Scientist: The target is a transcriptional repressor from Candidatus Roizmanbacteria, possibly just one domain of it: MTKIGYRFTRPRRLIFEVLEQHIKPVSTQDIFQFLKKRNKYIDLTSIYRTLDLMKKATIVNEIEFGDGKKRYELVKGKNHHHHLVCKNCGDVEDIEIREEKLMKALKIETDFKIEKHTLEFFGLCDKCK

The starting binder is a nanobody, numbered sequentially along its chain: QVQLQESGGGLVQAGGSLRLSCAASERISSFPVMGWFRQGPGKEREFAAAIVLFPGITYYADSVKGRFTISRDNDKNTVYLQMNSLKPDDTAVYYCAAARKYVRGEYPKPGNYDYWGQGTQVTVSS

Computed backbone of the complex, before any changes:
């Protein structure tokens, strides 16, 4: 009768647990390799479908850094999410920005109802600089 | 506004069982996280259990783990707390809570829940 629990809970639980164990955003290939190393095979199509469902359920953020790869993380904090991306090694770090101070400094004048923003900073990490 | 209504509280002898229910005024699928908190006499409100409704992952406070089970029934639009092997220390007002957003690691914090029920009293006598 009910479909909310989804009869395929094992793949969803495993993927959720991978995301919970990784603080930094991960790709579908990263998820695949992590599970494969633990002998817990879930094919890439099922991983994509599961991540799409989690994105629609607002549990997972999908992140694109312009390198053609989509990455995923569990939603962190109730504020906007911002990242530092190393152009050389691809390492990704979360940063916290004081949103009140940022918005005051930007002085955006608009009739729009702004609901969301993202800031991504690209450069070189300590190891690559 | 969203309303949460708890039921199933009462008086029970130690070792007994109770099942609490939390009915929501809108579909529970609109809440990524729902949970149960409790407040004993002279104590602060503390986390008991939570469920991430998709994909159905559950979390428990150490004090109730193995004895309490959180579950849901989407057809009845209800989240449950099955409480087994009850102890006098479980005596508390039990509150249902719901959040509009899932936030990693925040499920045990009362401040991350947007809506609360009125509470139902559970009293465990020895």
């Amino acid at each position: 009768m009910t479909k909310i629990g989804y009869r395929f809970t094992r793949p969803r639980r495993l993927i959720f647990e991978v995301l919970e164990q990784h603080i930094k955003p991960v790709s579908t290939q990263d998820i695949f390799q992590f599970l494969k190393k633990r002998n817990k095979y879930i094919d890439l199509t099922s991983i994509y479908r599961t991540l799409d469902l989690m994105k629609k359920a607002t549990i997972v953020n999908e992140i694109e850094f312009g390198d053609g790869k989509k990455r995923y993380e569990l939603v962190k904090g109730k504020n906007h999410h911002h990242h530092l991306v190393c152009k050389n090694c691809g390492d990704v770090e979360d940063i916290e920005i004081r949103e009140e101070k940022l918005m005051k400094a930007l002085k955006i004048e608009t009739d729009f109802k702004i609901e969301k923003h993202t800031l991504e900073f690209f450069g070189l990490c300590d190891k690559c600089k | 506004q969203v309303q949460l209504q708890e039921s199933g509280g009462g008086l029970v002898q130690a070792g007994g069982s109770l099942r609490l229910s939390c009915a929501a005024s809108e579909r529970i699928s609109s809440f990524p996280v729902m949970g149960w908190f409790r407040q004993g006499p002279g104590k602060e409100r503390e986390f008991a259990a939570a469920i991430v409704l998709f994909p159905g992952i559950t979390y428990y406070a150490d004090s109730v783990k193995g004895r309490f089970t959180i579950s849901r029934d989407n057809d009845k639009n209800t989240v449950y707390l099955q409480m087994n092997s009850l102890k006098p220390d479980d005596t508390a007002v039990y509150y249902c809570a719901a959040a509009r957003k899932y936030v990693r690691g925040e499920y045990p914090k009362p401040g991350n829940y947007d809506y609360w029920g009125q509470g139902t009293q559970v009293t465990v006598s020895s």

Which site are we looking at?

Colleague: A surface built from target helix residues, including R12, R13, F16, E17, L19, E20, L53, M54 and A57, along with strand residue L74 and loop residues such as H22, I23, I59, V75 and K76. The starting nanobody has no reliable placement against it. Every structure and outcome here comes from computation, with no assay behind it.

Scientist: What does I57->Y do, in the binder's CDR2?

Colleague: It underperforms the starting sequence in silico. Tyrosine replaces a branched aliphatic side chain with an aromatic ring, but neither version docks convincingly, so there are no contacts to explain the drop.

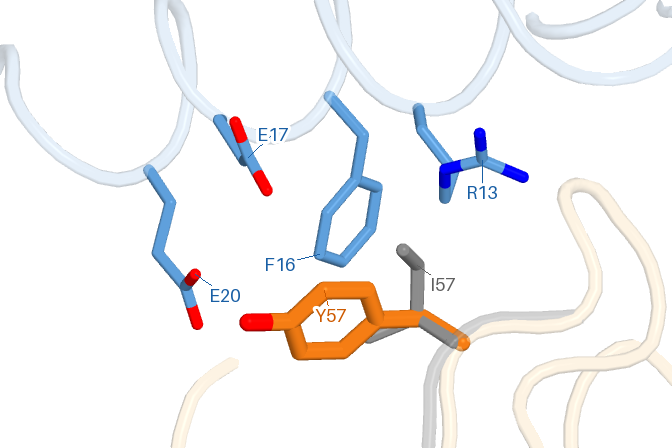
I57->Y near target R13, F16, E17 and E20, with the old side chain gray, the new one orange and target residues blue. Each close-up shows one of several predicted models, with close polar atoms joined by dashes; the description keeps to bonds found in a majority of the models.

Scientist: And Y59->I + K101->F, in CDR2 and CDR3?

Colleague: The predicted effect is negative. The pair makes both positions more hydrophobic and removes a positive charge, yet the placement stays uncertain. Neither swap can be blamed individually, and the starting sequence remains the parent sequence.

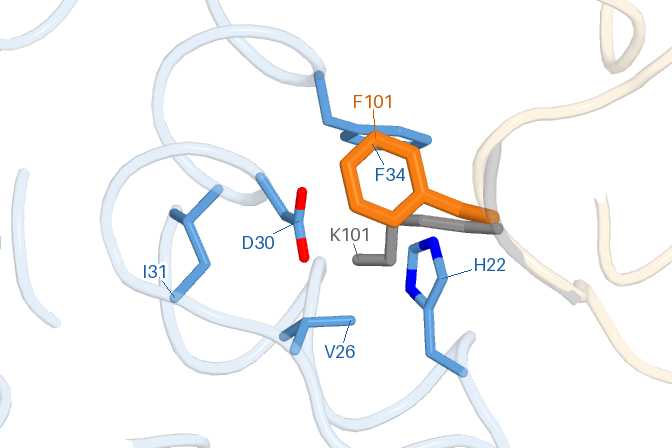
K101->F, with the old binder laid onto the new pose, near target H22, V26, D30, I31 and F34.

Scientist: What about Y102->D in CDR3?

Colleague: That is predicted to diminish binding. A broad aromatic ring becomes a small acid, but with no trustworthy pose before or after, the reason is unclear.

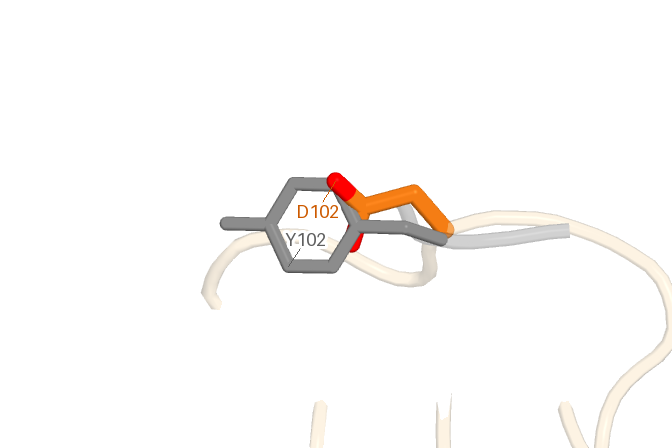
Y102->D, with the old binder laid onto the new pose and no target residue close enough to draw.

Scientist: How does G56->N fare, in CDR2?

Colleague: It outperforms the parent sequence in silico and takes its place. The nanobody now has a readable pose, although its N56 only grazes target R13. That contact seems too slight to explain the gain. Glycine is unusually flexible, so replacing it may steady the loop.

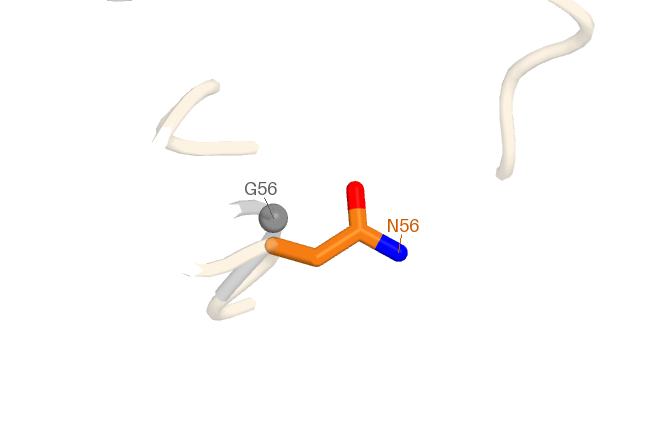
G56->N, with no target residue close enough to draw.

Scientist: What happens with V103->F + R104->L in CDR3?

Colleague: The predicted effect is strongly negative. In the parent sequence, V103 rests against target K76. Binder R104 hydrogen-bonds to the backbone of target L19 and E20, lies along E20, I23 and L74, and forms a backbone-to-backbone hydrogen bond with V75. The mutant has no dependable pose. Leucine cannot make arginine's side-chain hydrogen bonds, a plausible cause, though this pair doesn't separate the swaps.

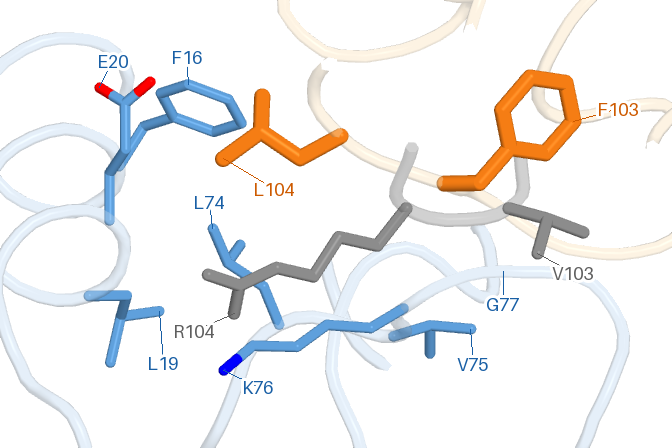
V103->F + R104->L near target F16, L19, E20, L74, V75, K76 and G77.

Scientist: And R104->Y by itself?

Colleague: It underperforms badly in silico, and the pose is lost, this time through position 104 alone. Arginine probably suits the spot because its long stem covers nonpolar surface while its tip donates hydrogen bonds to the target's backbone carbonyls. A rigid ring with one hydroxyl is a poor copy of that arrangement.

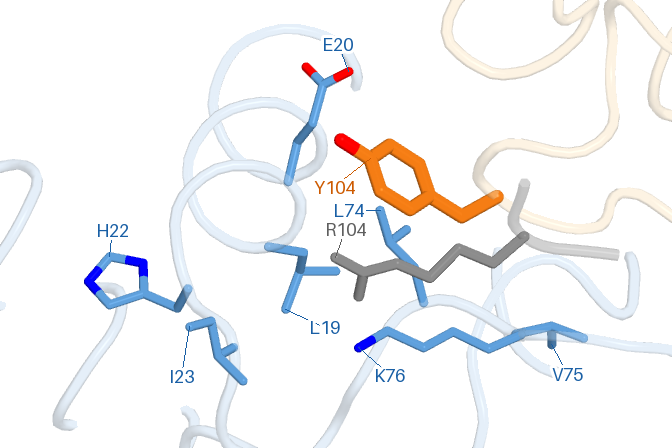
R104->Y near target L19, E20, H22, I23, L74, V75 and K76.

Scientist: What does F54->M do in CDR2?

Colleague: It is predicted to boost binding, and the parent sequence adopts it. The phenylalanine sits against target R12, L53, M54 and I59. The binder's methionine keeps those partners and also reaches target A57. A flexible, unbranched side chain may follow this mostly hydrophobic patch more closely than a flat ring.

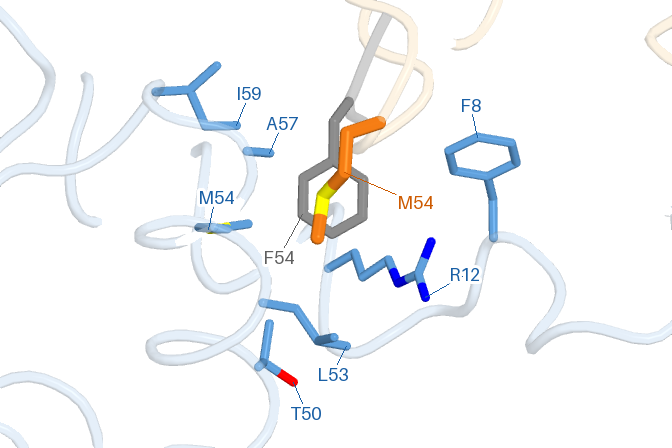
Binder F54->M near target F8, R12, T50, L53, M54, A57 and I59.

Scientist: What about S29->D, over in CDR1?

Colleague: The predicted effect is large and negative. Binder S29 has no consistent contact with the target, yet the mutant can no longer be placed reliably. The contacts don't explain this. The added charge might disturb the loop's shape.

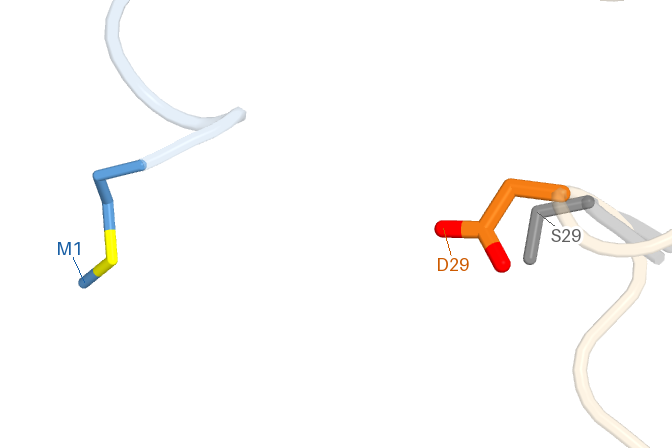
S29->D near target M1.

Scientist: How does V52->M do in CDR2?

Colleague: It is predicted to diminish binding sharply. Binder V52 nestles against target F16, and with methionine the docking becomes uncertain. Both side chains are hydrophobic, so shape is the likelier issue: a short, branched residue may fit where a longer one crowds the interface.

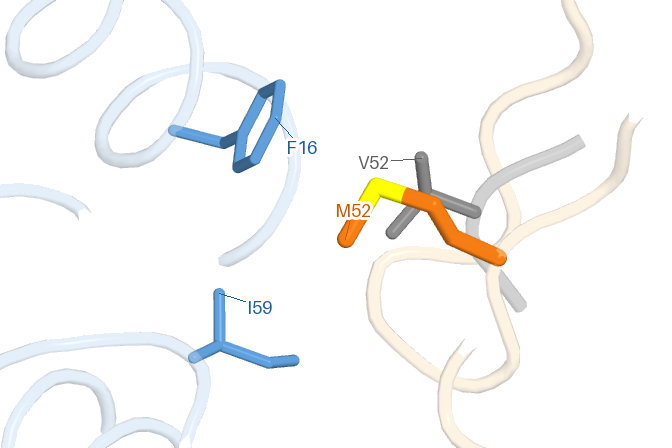
V52->M near target F16 and I59.

Scientist: And P55->V + I57->Y, both in CDR2?

Colleague: Together they outperform the parent sequence in silico, and both are carried forward. Binder P55 touches target R12, F16 and I59, while valine keeps only R12 and F16. Binder I57 touches target R13 and F16, while tyrosine lies against F16 and E17. Removing proline may let the loop adjust as the tyrosine ring settles along the helix. Neither swap can take the credit alone. I57->Y underperforms in the starting sequence, so its effect may depend on its neighbours.

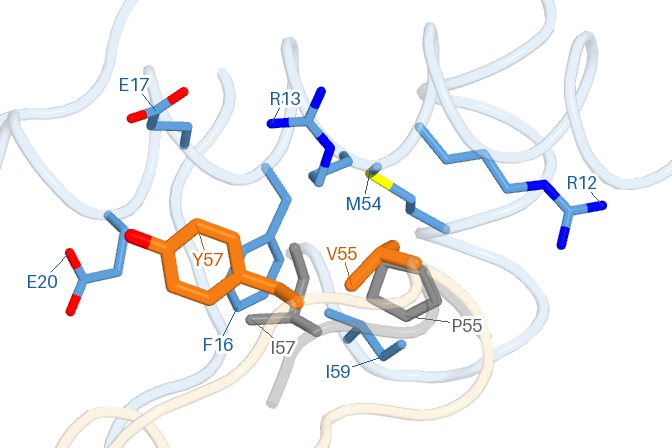
P55->V + I57->Y near target R12, R13, F16, E17, E20, M54 and I59.

Scientist: What comes of V55->Y + Y102->V?

Colleague: The mutant underperforms by a wide margin in silico. In the parent sequence, V55 meets target R12 and F16, and Y102 covers a hydrophobic cluster of target F16, I59 and L74. After the swaps, no credible pose remains. Tyrosine could be too bulky at 55, valine too small at 102, or both.

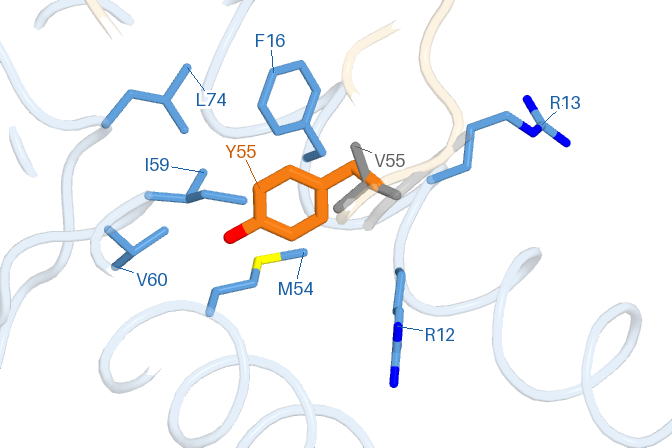
V55->Y, with the mutant laid onto the earlier design's pose, near target R12, R13, F16, M54, I59, V60 and L74.

Scientist: And Y102->V + R104->V in CDR3?

Colleague: A steep fall in binding is predicted, and the pose again becomes unreliable. The parent sequence has Y102 on that same cluster, while R104 hydrogen-bonds to the backbone of target L19, E20, H22 and V75. Valines probably lack the reach to replace either side chain, though each swap's share is unknown.

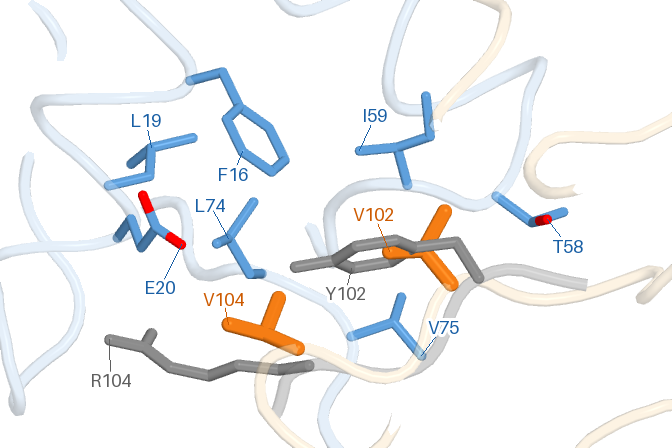
Y102->V + R104->V near target F16, L19, E20, T58, I59, L74 and V75.

Scientist: What does N56->D do in CDR2?

Colleague: The predicted effect is neutral, so the parent sequence keeps asparagine. Aspartate turns the faint contact with target R13 into a salt bridge. It may bring no net gain because both charges give up favorable interactions with water to pair.

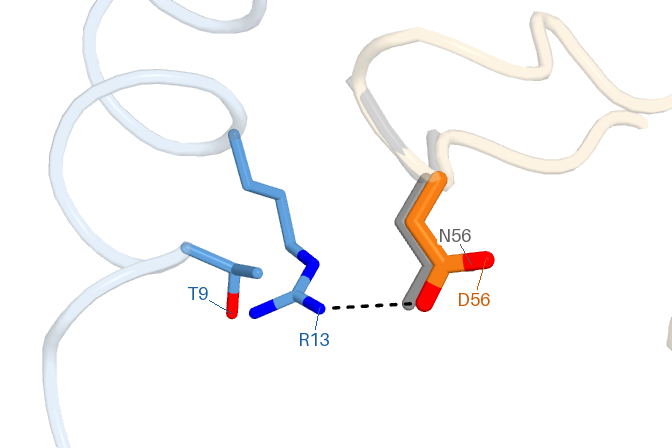
N56->D near target T9 and R13.

Scientist: What about N56->Y?

Colleague: It performs about level in silico and isn't adopted. In place of asparagine's brush with target R13, the ring leans on target Y6. An amide, an acid and an aromatic all fare alike here, which fits the idea that replacing glycine matters more than any particular contact.

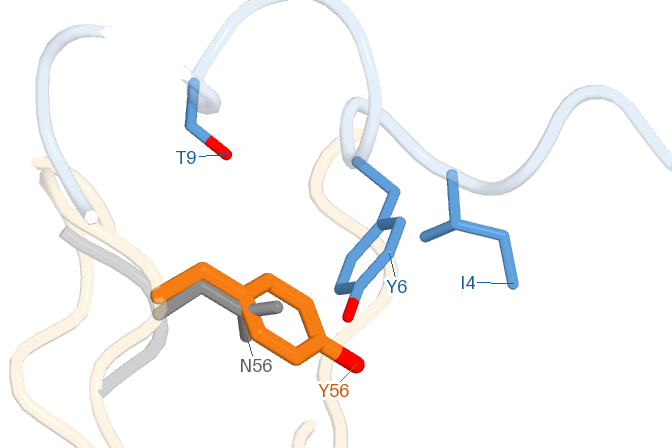
N56->Y near target I4, Y6 and T9.

Scientist: And V103->W in CDR3?

Colleague: Predicted binding is essentially unchanged, so valine stays. Valine touches target K76, whereas tryptophan spreads across V75, K76 and G77. Binder R104 also picks up K76, but binder M54 loses its packing against target R12, so the changes may cancel. This tolerance for bulk suggests that R104->L is the more damaging partner in V103->F + R104->L.

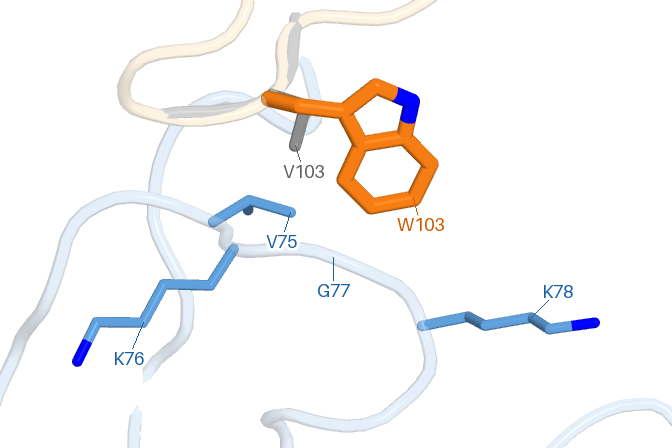
V103->W near target V75, K76, G77 and K78.

Scientist: Which design comes out best overall?

Colleague: The one carrying F54->M + P55->V + G56->N + I57->Y, all in CDR2. It far outperforms the start in silico, although its predicted interface is only moderately confident.

Its sequence is: QVQLQESGGGLVQAGGSLRLSCAASERISSFPVMGWFRQGPGKEREFAAAIVLMVNYTYYADSVKGRFTISRDNDKNTVYLQMNSLKPDDTAVYYCAAARKYVRGEYPKPGNYDYWGQGTQVTVSS

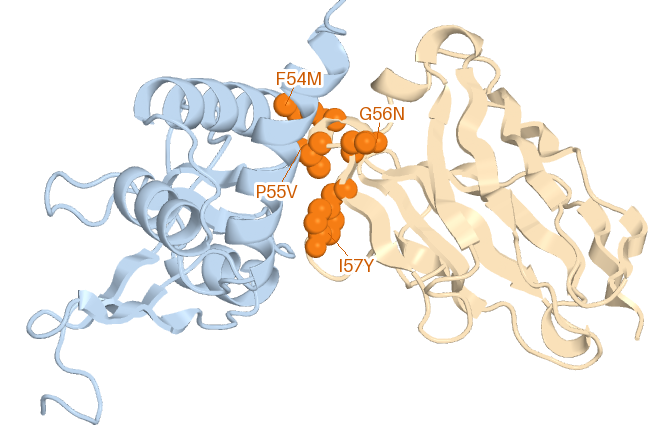
The whole final complex, with the target pale blue, the binder pale orange and side chains that differ from the start as orange spheres.

Scientist: So what does this target want from a binder?

Colleague: The predictions favor surrounding target F16 with nonpolar and aromatic side chains: compact valines at binder 52 and 55, and tyrosines at 57 and 102, the latter also covering target I59 and L74. They favor a flexible methionine at binder 54, which fills the patch around target L53, M54, A57 and I59 and has a backbone hydrogen bond with R12. Binder Y59 adds contact with target E20. At binder 104 they favor arginine, anchored to the backbone of target L19, E20, H22 and V75.

There is more freedom at binder 56, where asparagine, aspartate and tyrosine all serve, and at 103, which accepts valine or tryptophan. The predictions argue against glycine at 56, methionine at 52, aspartate at 29 and replacing R104. They also caution against shrinking Y102, although that evidence comes only from paired swaps or an uncertain pose.